# Fitting a minibinder to a sigma factor serine-protein kinase

This site on the sigma factor serine-protein kinase from Desulfovibrionales mixes oily and charged surfaces. Leucines lie among glutamates and arginines on its helices, beside a loop that is partly acidic and partly hydrophobic. A binder has to cover nonpolar patches without stranding the neighboring charges.

Target sequence: MTQNCVTLRIPATLDSLAGAQAFLRERSTALGVPELLLGRLELVLEELVVNIGSYAYPDDEGDMEVGCEVLREAPGAPAMLCIILRDWGVPFDPLGKETPDLDADIESRPVGGLGIYLIRELTDRCEYQRNGDANEFRAYLRMEDTQ

Starting binder, 83 residues: MKEEIRSIRKLLKKVAKNEPGAHRRSFDVLFDFLLETDDPQKMKLFMHSIIQRMRRFLPEKKNDPDYKEVVEFLKKSVRELSQ

The two are predicted to dock like this:
């Protein structure tokens, strides 16, 4: 859901990543997101761009939208940075991927394949939804620690 | 192993010094998480993630001795944590 969010539409490729990272960094800074979260945001975005380009568009190249917003899910809840991605590829839920074999030889591992497990460790919550012809993915980062 | 991880972090910063800021910060994030956990499975996840990013963004550095030292440490560490 990006109706209250400024978004950027990009090709779902690594060539687009630097521009998308700059856009989200600038947007997040304007929304008051602490600097220490911006590196996590950049890394999360990188992994999602790679995954979407690989799995939502297996037969061709396609676009994606990226955006972010700050929200509180309830009164008194911590503020959250929500990174929002949308694409129009084939249905693909990155959260359904198998657990990687972390005992495998590190150099023999194909490039990719760890992204969602890394994203889960870097974020507080992730959500996937198929809305009509679009995949929507949300990753949430807590902006303040209420503990 | 944490002292060695800190040394490897510094070495990778040297290898990646000319990378865009986003790439350099992403390595720092991964090392921060690696240094904060004692869970062997999470440590292996972050080590694999570091090498994946080195292959993705630093392929022209693969013959650099400092690059090779980082890779060899990560390989050895994953093997040790898998025992």
């Amino acid at each position: 859901m990006t109706q209250n969010c400024v978004t950027l539409r990009i090709p779902a490729t690594l060539d687009s990543l630097a521009g998308a990272q700059a856009f989200l960094r600038e947007r997040s800074t304007a929304l008051g997101v602490p600097e220490l979260l911006l590196g996590r945001l950049e890394l999360v975005l990188e992994e999602l761009v790679v995954n979407i380009g690989s799995y939502a568009y297996p037969d061709d190249e396609g676009d994606m939208e990226v955006g972010c917003e700050v929200l509180r899910e309830a009164p008194g809840a911590p503020a959250m940075l929500c990174i929002i991605l949308r694409d129009w590829g084939v249905p693909f839920d990155p959260l359904g991927k198998e657990t990687p074999d972390l005992d495998a030889d590190i150099e023999s591992r194909p490039v990719g394949g760890l992204g969602i497990y890394l994203i889960r460790e870097l974020t507080d919550r992730c959500e996937y939804q198929r809305n009509g012809d679009a995949n929507e993915f949300r990753a949430y980062l807590r902006m303040e620690d209420t503990q | 192993m944490k002292e060695e991880i800190r040394s490897i972090r510094k070495l990778l910063k040297k290898v990646a010094k000319n990378e865009p800021g986003a790439h350099r910060r992403s390595f720092d994030v991964l090392f921060d998480f690696l240094l904060e956990t004692d869970d062997p499975q999470k440590m292996k996840l972050f080590m694999h993630s570091i090498i994946q990013r080195m292959r993705r963004f630093l392929p022209e550095k693969k013959n650099d001795p400092d690059y090779k030292e980082v890779v060899e440490f990560l390989k050895k560490s994953v093997r040790e944590l898998s025992q």

The structures and all effects on binding come from computational prediction, not measurement. Each trial makes one substitution in the binder and is compared with the reference, the best design so far, which is initially the starting sequence.

## Helices 2 and 3 against the target's leucines

Trial 1. What does adding a hydroxyl through F33Y do on helix 2?

Prediction: The substitution is harmless. Both rings pack against target R40 and L122, and tyrosine adds a hydrogen bond to R40. Since hydrogen bonds must compete with water, the net gain may be negligible. Ties leave the reference unchanged.

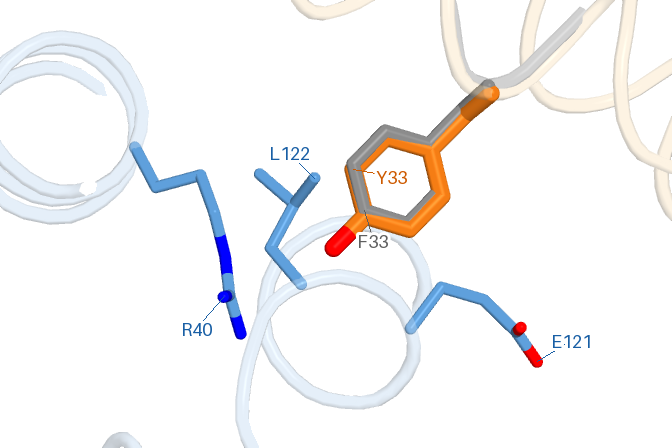
F33Y near target R40, E121 and L122, with the old side chain gray, the new one orange and target residues blue. In every panel, a dashed line is a polar contact in that particular model; the text counts only contacts that most of the models share.

Trial 2. How does H48R fare on helix 3?

Prediction: It is expected to bind about as well as the reference. Arginine preserves histidine's packing on target L102, I106 and L114 and its hydrogen bond to the L102 backbone. It trades a bond to R109 for one to the A104 backbone, perhaps an even exchange here.

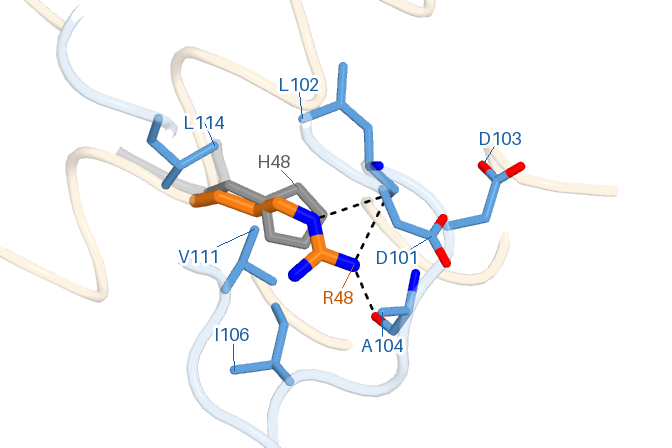
H48R with target L102, A104, I106 and L114.

Trial 3. What follows from the flexible methionine of L45M on helix 3?

Prediction: The variant matches the reference in silico. Leucine rests on target Y117 and E121, and methionine also reaches L102 and L118. The wider contact brings no evident benefit.

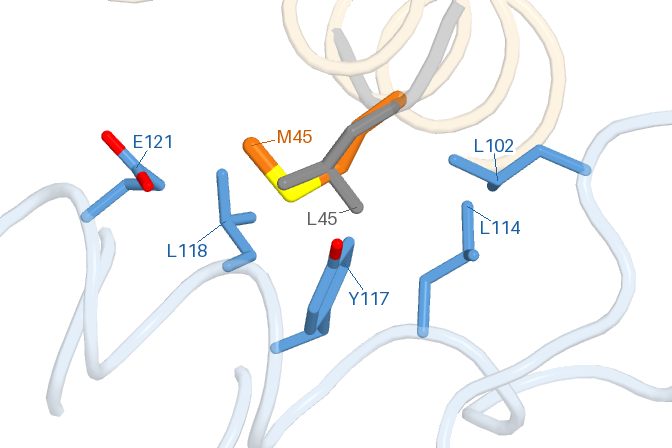
L45M among target L102, Y117, L118 and E121.

Trial 4. What happens when H48L makes this position nonpolar?

Prediction: The change is harmless. Leucine still packs on target L102 and I106, but gives up both of histidine's hydrogen bonds and the L114 contact. Hydrophobic packing may be enough to compensate.

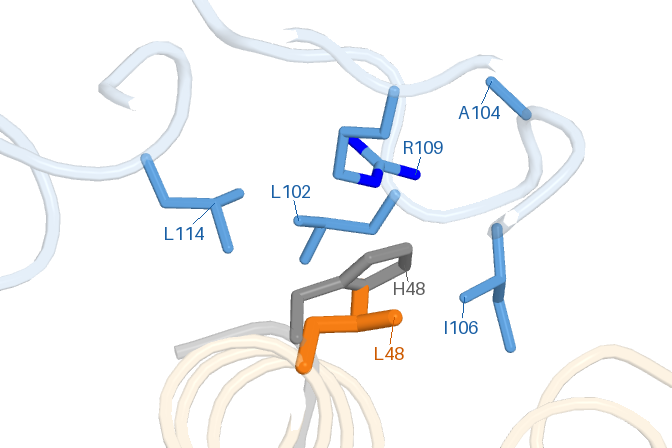
H48L beside target L102, I106, R109 and L114.

Trial 5. How does an aromatic ring fare in L45Y?

Prediction: It underperforms in silico. Tyrosine keeps target Y117 and picks up P100, L102 and L114, but leaves E121, which both leucine and methionine contact. The rigid ring may fit less well than an aliphatic chain, despite touching more residues.

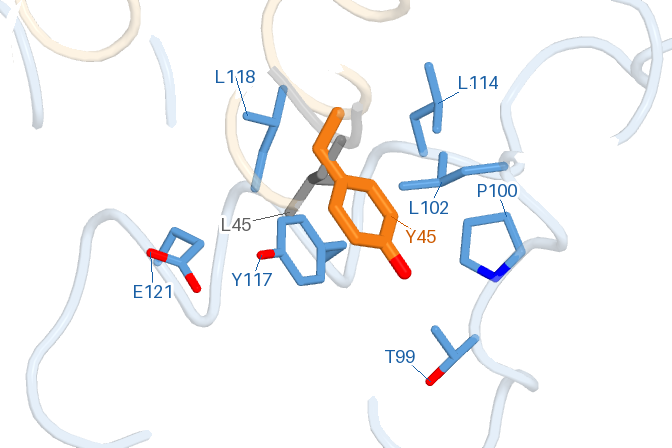
L45Y with target P100, L102, L114, Y117 and E121.

## Helices 3 and 4 along the loop and glutamates

Trial 6. What is the effect of V71S on helix 4?

Prediction: Expected binding is unchanged. Valine only grazes target E107, and the small, polar serine makes no lasting contact, so there is little to lose.

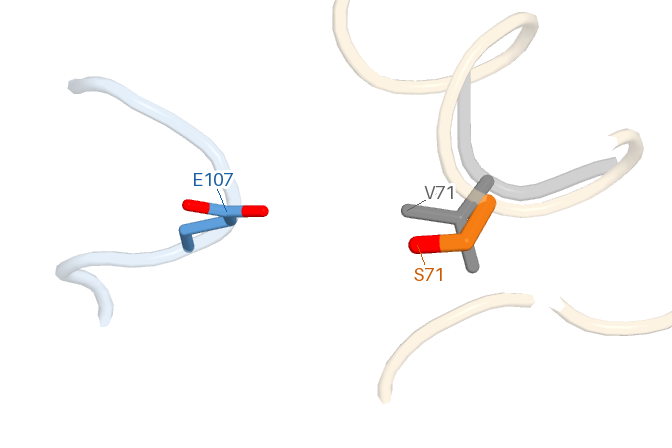
V71S near target E107.

Trial 7. What does trimming one carbon with I51V do on helix 3?

Prediction: It proves harmless in the model. Valine packs on target I106 as isoleucine does, and binder L45 gains contact with target L102. Either branched side chain seems sufficient.

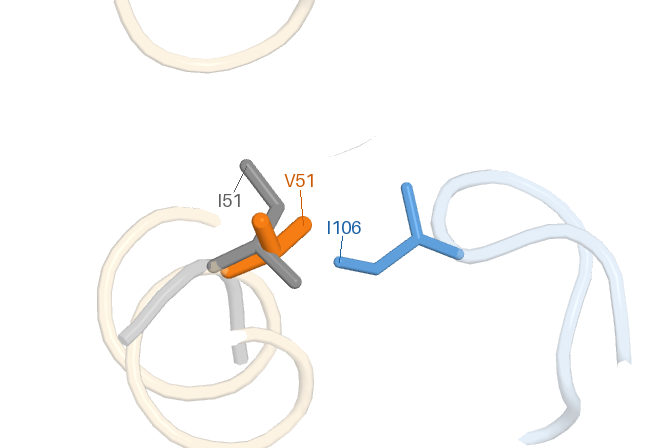
I51V against target I106.

Trial 8. What happens when R56A removes a charge from helix 3?

Prediction: The design performs on a par with the reference. Arginine packs on target L14 and forms salt bridges with E46 and E47, all of which alanine loses. The contacts do not explain why this costs so little.

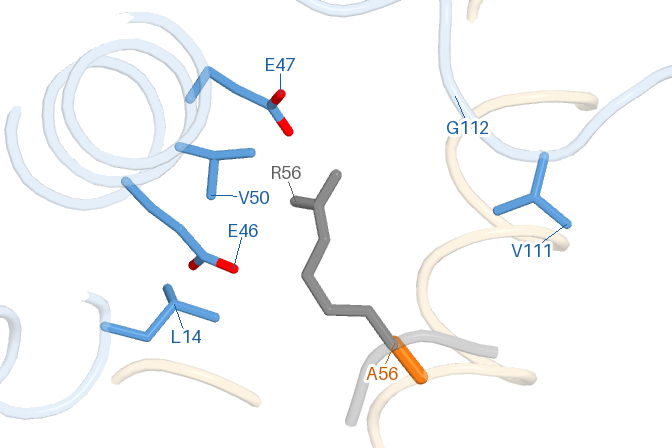
R56A with target L14, E46 and E47.

Trial 9. How does R55K, an exchange of cations on helix 3, turn out?

Prediction: It is neither helpful nor harmful. Arginine hydrogen-bonds to the backbone of target R109, whereas lysine bonds to the E107 backbone and packs on that residue. Binder K75 loses its salt bridge to E107, so the changes may cancel.

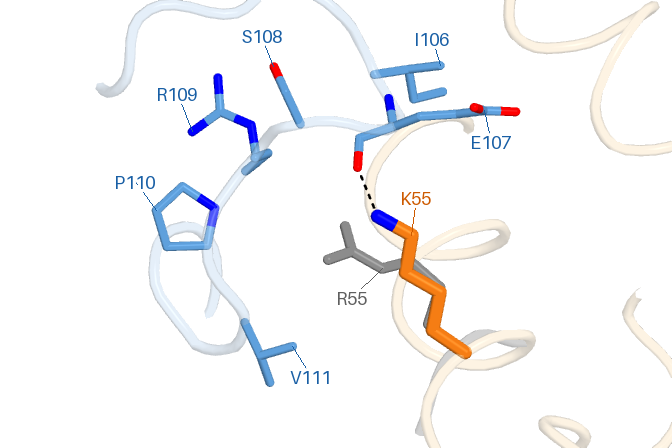
R55K beside target I106, E107 and R109.

Trial 10. What does the extra bulk of S49I do on helix 3?

Prediction: Binding is expected to stay much the same. Serine touches target L118, and isoleucine spans L114 and L118. A hydrophobic side chain suits these leucines but offers no clear advantage.

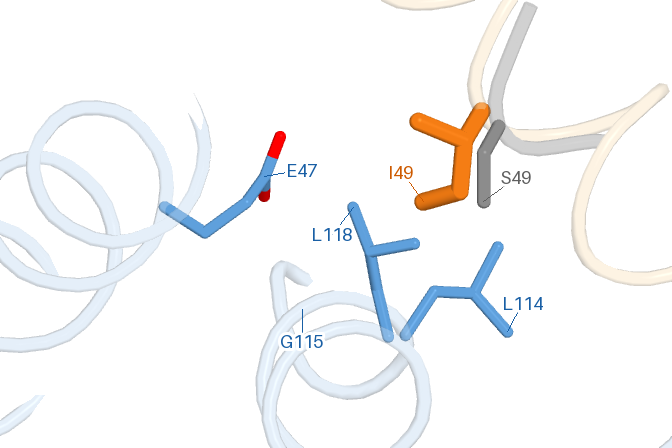
S49I with target E47, L114 and L118.

Trial 11. Does E72A on helix 4 make a difference?

Prediction: It is harmless. Neither glutamate nor alanine stays in contact with the target, which probably explains the indifference.

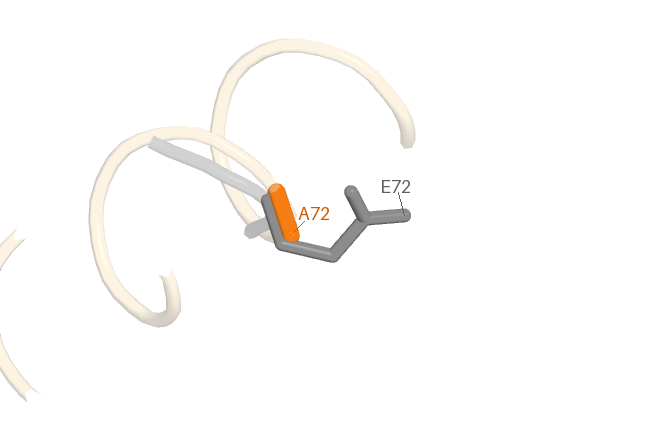
E72A, with no target residue close enough to draw.

## Basic side chains across the interface

Trial 12. What comes of R25K on helix 2?

Prediction: This variant is expected to be a weaker binder. The binder's arginine forms a salt bridge with target E42 and packs against the target's own R25, despite their like charges. Lysine holds neither contact. Arginine's reach and flat guanidinium group, which can stack on another arginine, probably matter beyond charge alone.

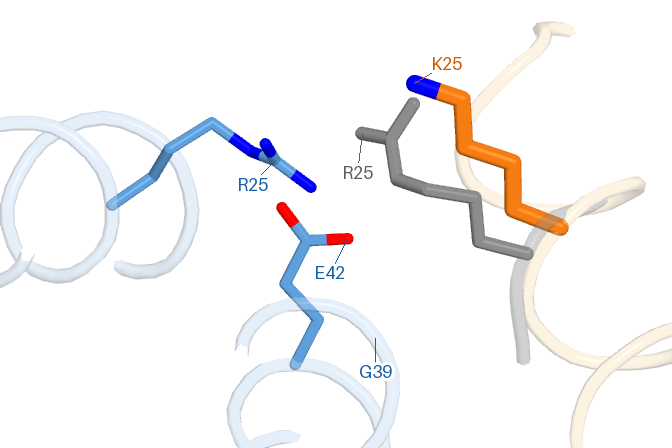
Binder R25K facing target R25, G39 and E42.

Trial 13. How does K44A on helix 3 compare?

Prediction: It draws level in silico. Lysine packs on target L102 and pairs with D103, while alanine only brushes L102. Water may screen this salt bridge enough that it contributes little.

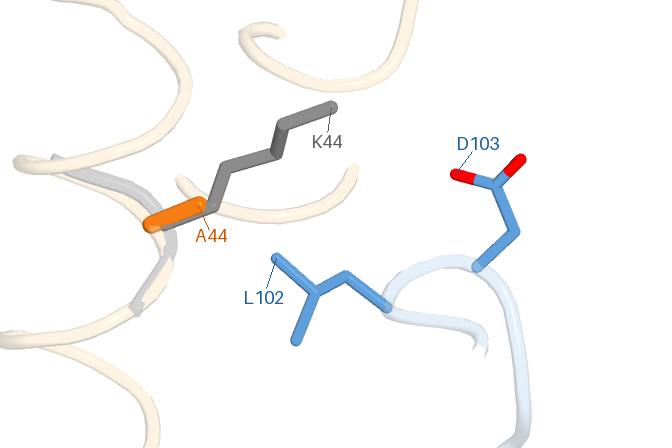
K44A near target L102 and D103.

Trial 14. What happens when R55F replaces a charge with a ring?

Prediction: The substitution is harmless. The hydrogen bond to the target R109 backbone disappears, and phenylalanine finds no stable partner. Together with the lysine result, this suggests that the position contributes little.

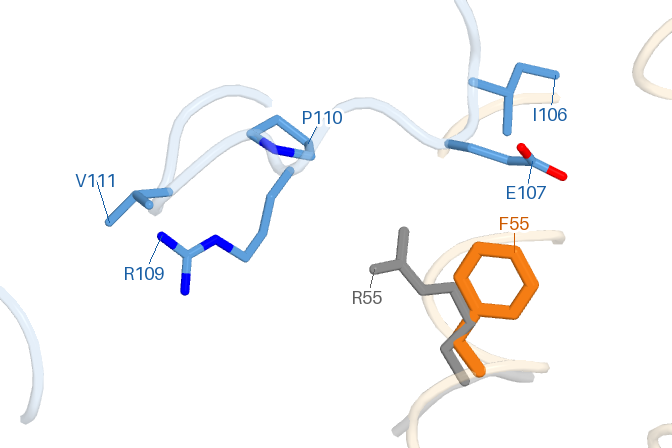
R55F near target I106, E107 and R109.

Trial 15. How does R53F fare on helix 3?

Prediction: It is expected to bind comparably. Arginine packs on target L43 and forms a salt bridge with E46. Phenylalanine lies against L43, E46, E47 and L118, while binder R56 loses contact with target L14. Broader packing may offset the missing ion pair.

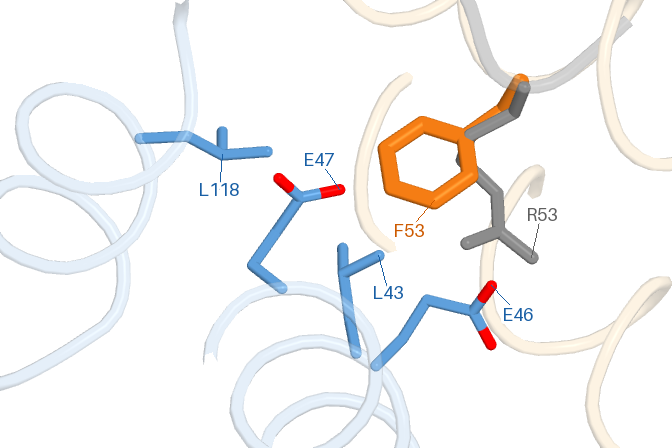
R53F among target L43, E46, E47 and L118.

Trial 16. What does shortening a helix 4 side chain with K75S do?

Prediction: Performance in silico holds steady. Lysine packs on target I106 and E107 and forms a salt bridge with the latter, whereas serine scarcely reaches either. That ion pair appears dispensable.

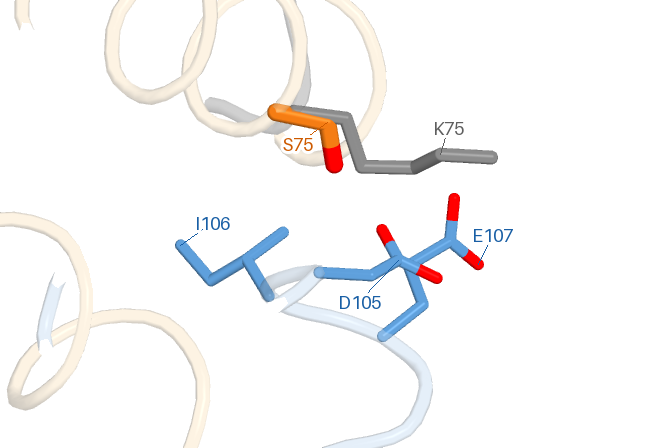
K75S beside target I106 and E107.

## The middle of helix 3

Trial 17. What is the effect of introducing a charge with Q52R?

Prediction: It outperforms the reference in silico. Glutamine only skims target E47, G112 and L114. Arginine forms a salt bridge with E47 and packs on L114, so it plausibly serves both the acidic and the oily surface. Elsewhere, binder L45 and V78 gain contact with target L102 and I106, respectively, while binder R53 leaves target L43. Q52R is carried forward into the new reference.

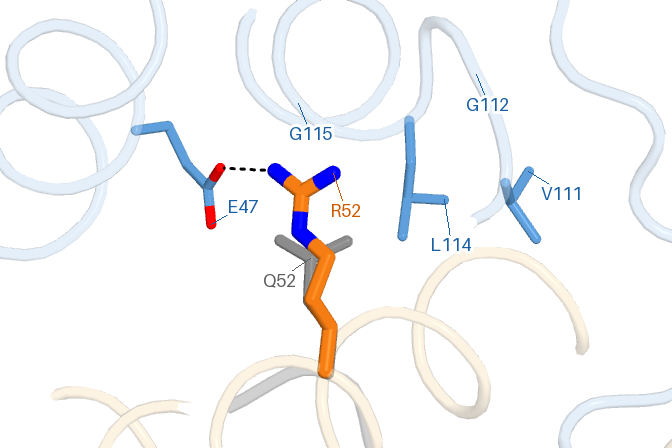
Q52R with target E47, G112 and L114.

Trial 18. How does S49D fare in the Q52R background?

Prediction: The substitution is harmful. Serine now only lightly touches target L114 and L118. Aspartate packs on L118 but brings a negative charge close to E47, and binder R52 loses its packing on L114. Repulsion and the cost of burying a carboxylate are likely causes, since uncharged isoleucine is tolerated in the starting design. The reference keeps serine.

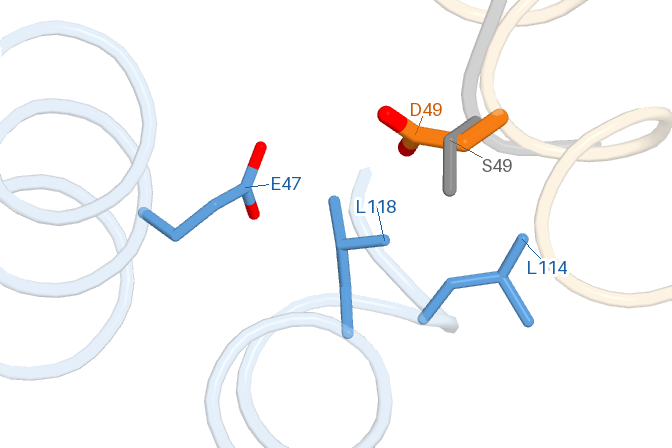
S49D near target E47, L114 and L118.

Trial 19. What does H48R do when combined with Q52R?

Prediction: The combination is expected to be a stronger binder and becomes the reference. Arginine retains the hydrogen bond to the target L102 backbone and packing on L102, I106 and L114. It adds a bond to the A104 backbone and drops the V111 contact, while binder R79 gains a salt bridge to target E107.

The same substitution is neutral in trial 2, so its value appears to depend on the background. One possible reason is that histidine here has no bond to target R109 to give up.

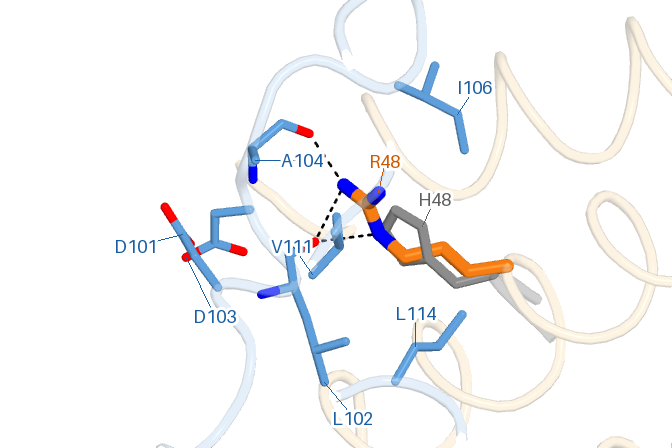
H48R in the Q52R background, with target L102, A104, I106, V111 and L114.

## What this target wants from a binder

The best design overall is H48R/Q52R, which far outperforms the starting sequence in silico and has a confidently modelled interface.

Its sequence: MKEEIRSIRKLLKKVAKNEPGAHRRSFDVLFDFLLETDDPQKMKLFMRSIIRRMRRFLPEKKNDPDYKEVVEFLKKSVRELSQ

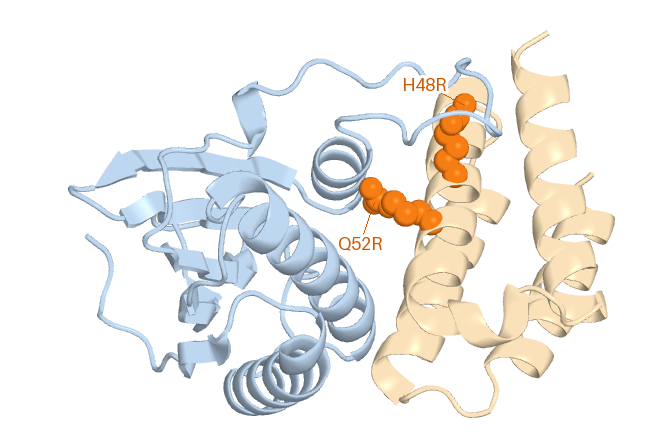
The whole final complex, with the target pale blue, the binder pale orange and the H48R/Q52R side chains as orange spheres.

The predictions favor arginine at three binder positions: 25 to pair with target E42, 52 to pair with E47 and, alongside R52, 48 to bond to the loop backbone at L102 and A104.

They also favor leucine or methionine at binder position 45, against target Y117 and E121, and an uncharged residue at 49. Either phenylalanine or tyrosine serves at 33. Binder V29, L30 and F46 supply further hydrophobic packing over target L43 and L118, though no trial tests them.

Binder positions 44, 51, 53, 55, 56, 71, 72 and 75 tolerate the single substitutions tried, even some that remove salt bridges, so a contact alone does not establish importance. The choices to avoid, according to the predictions, are lysine at 25, tyrosine at 45 and aspartate at 49, next to the target's E47.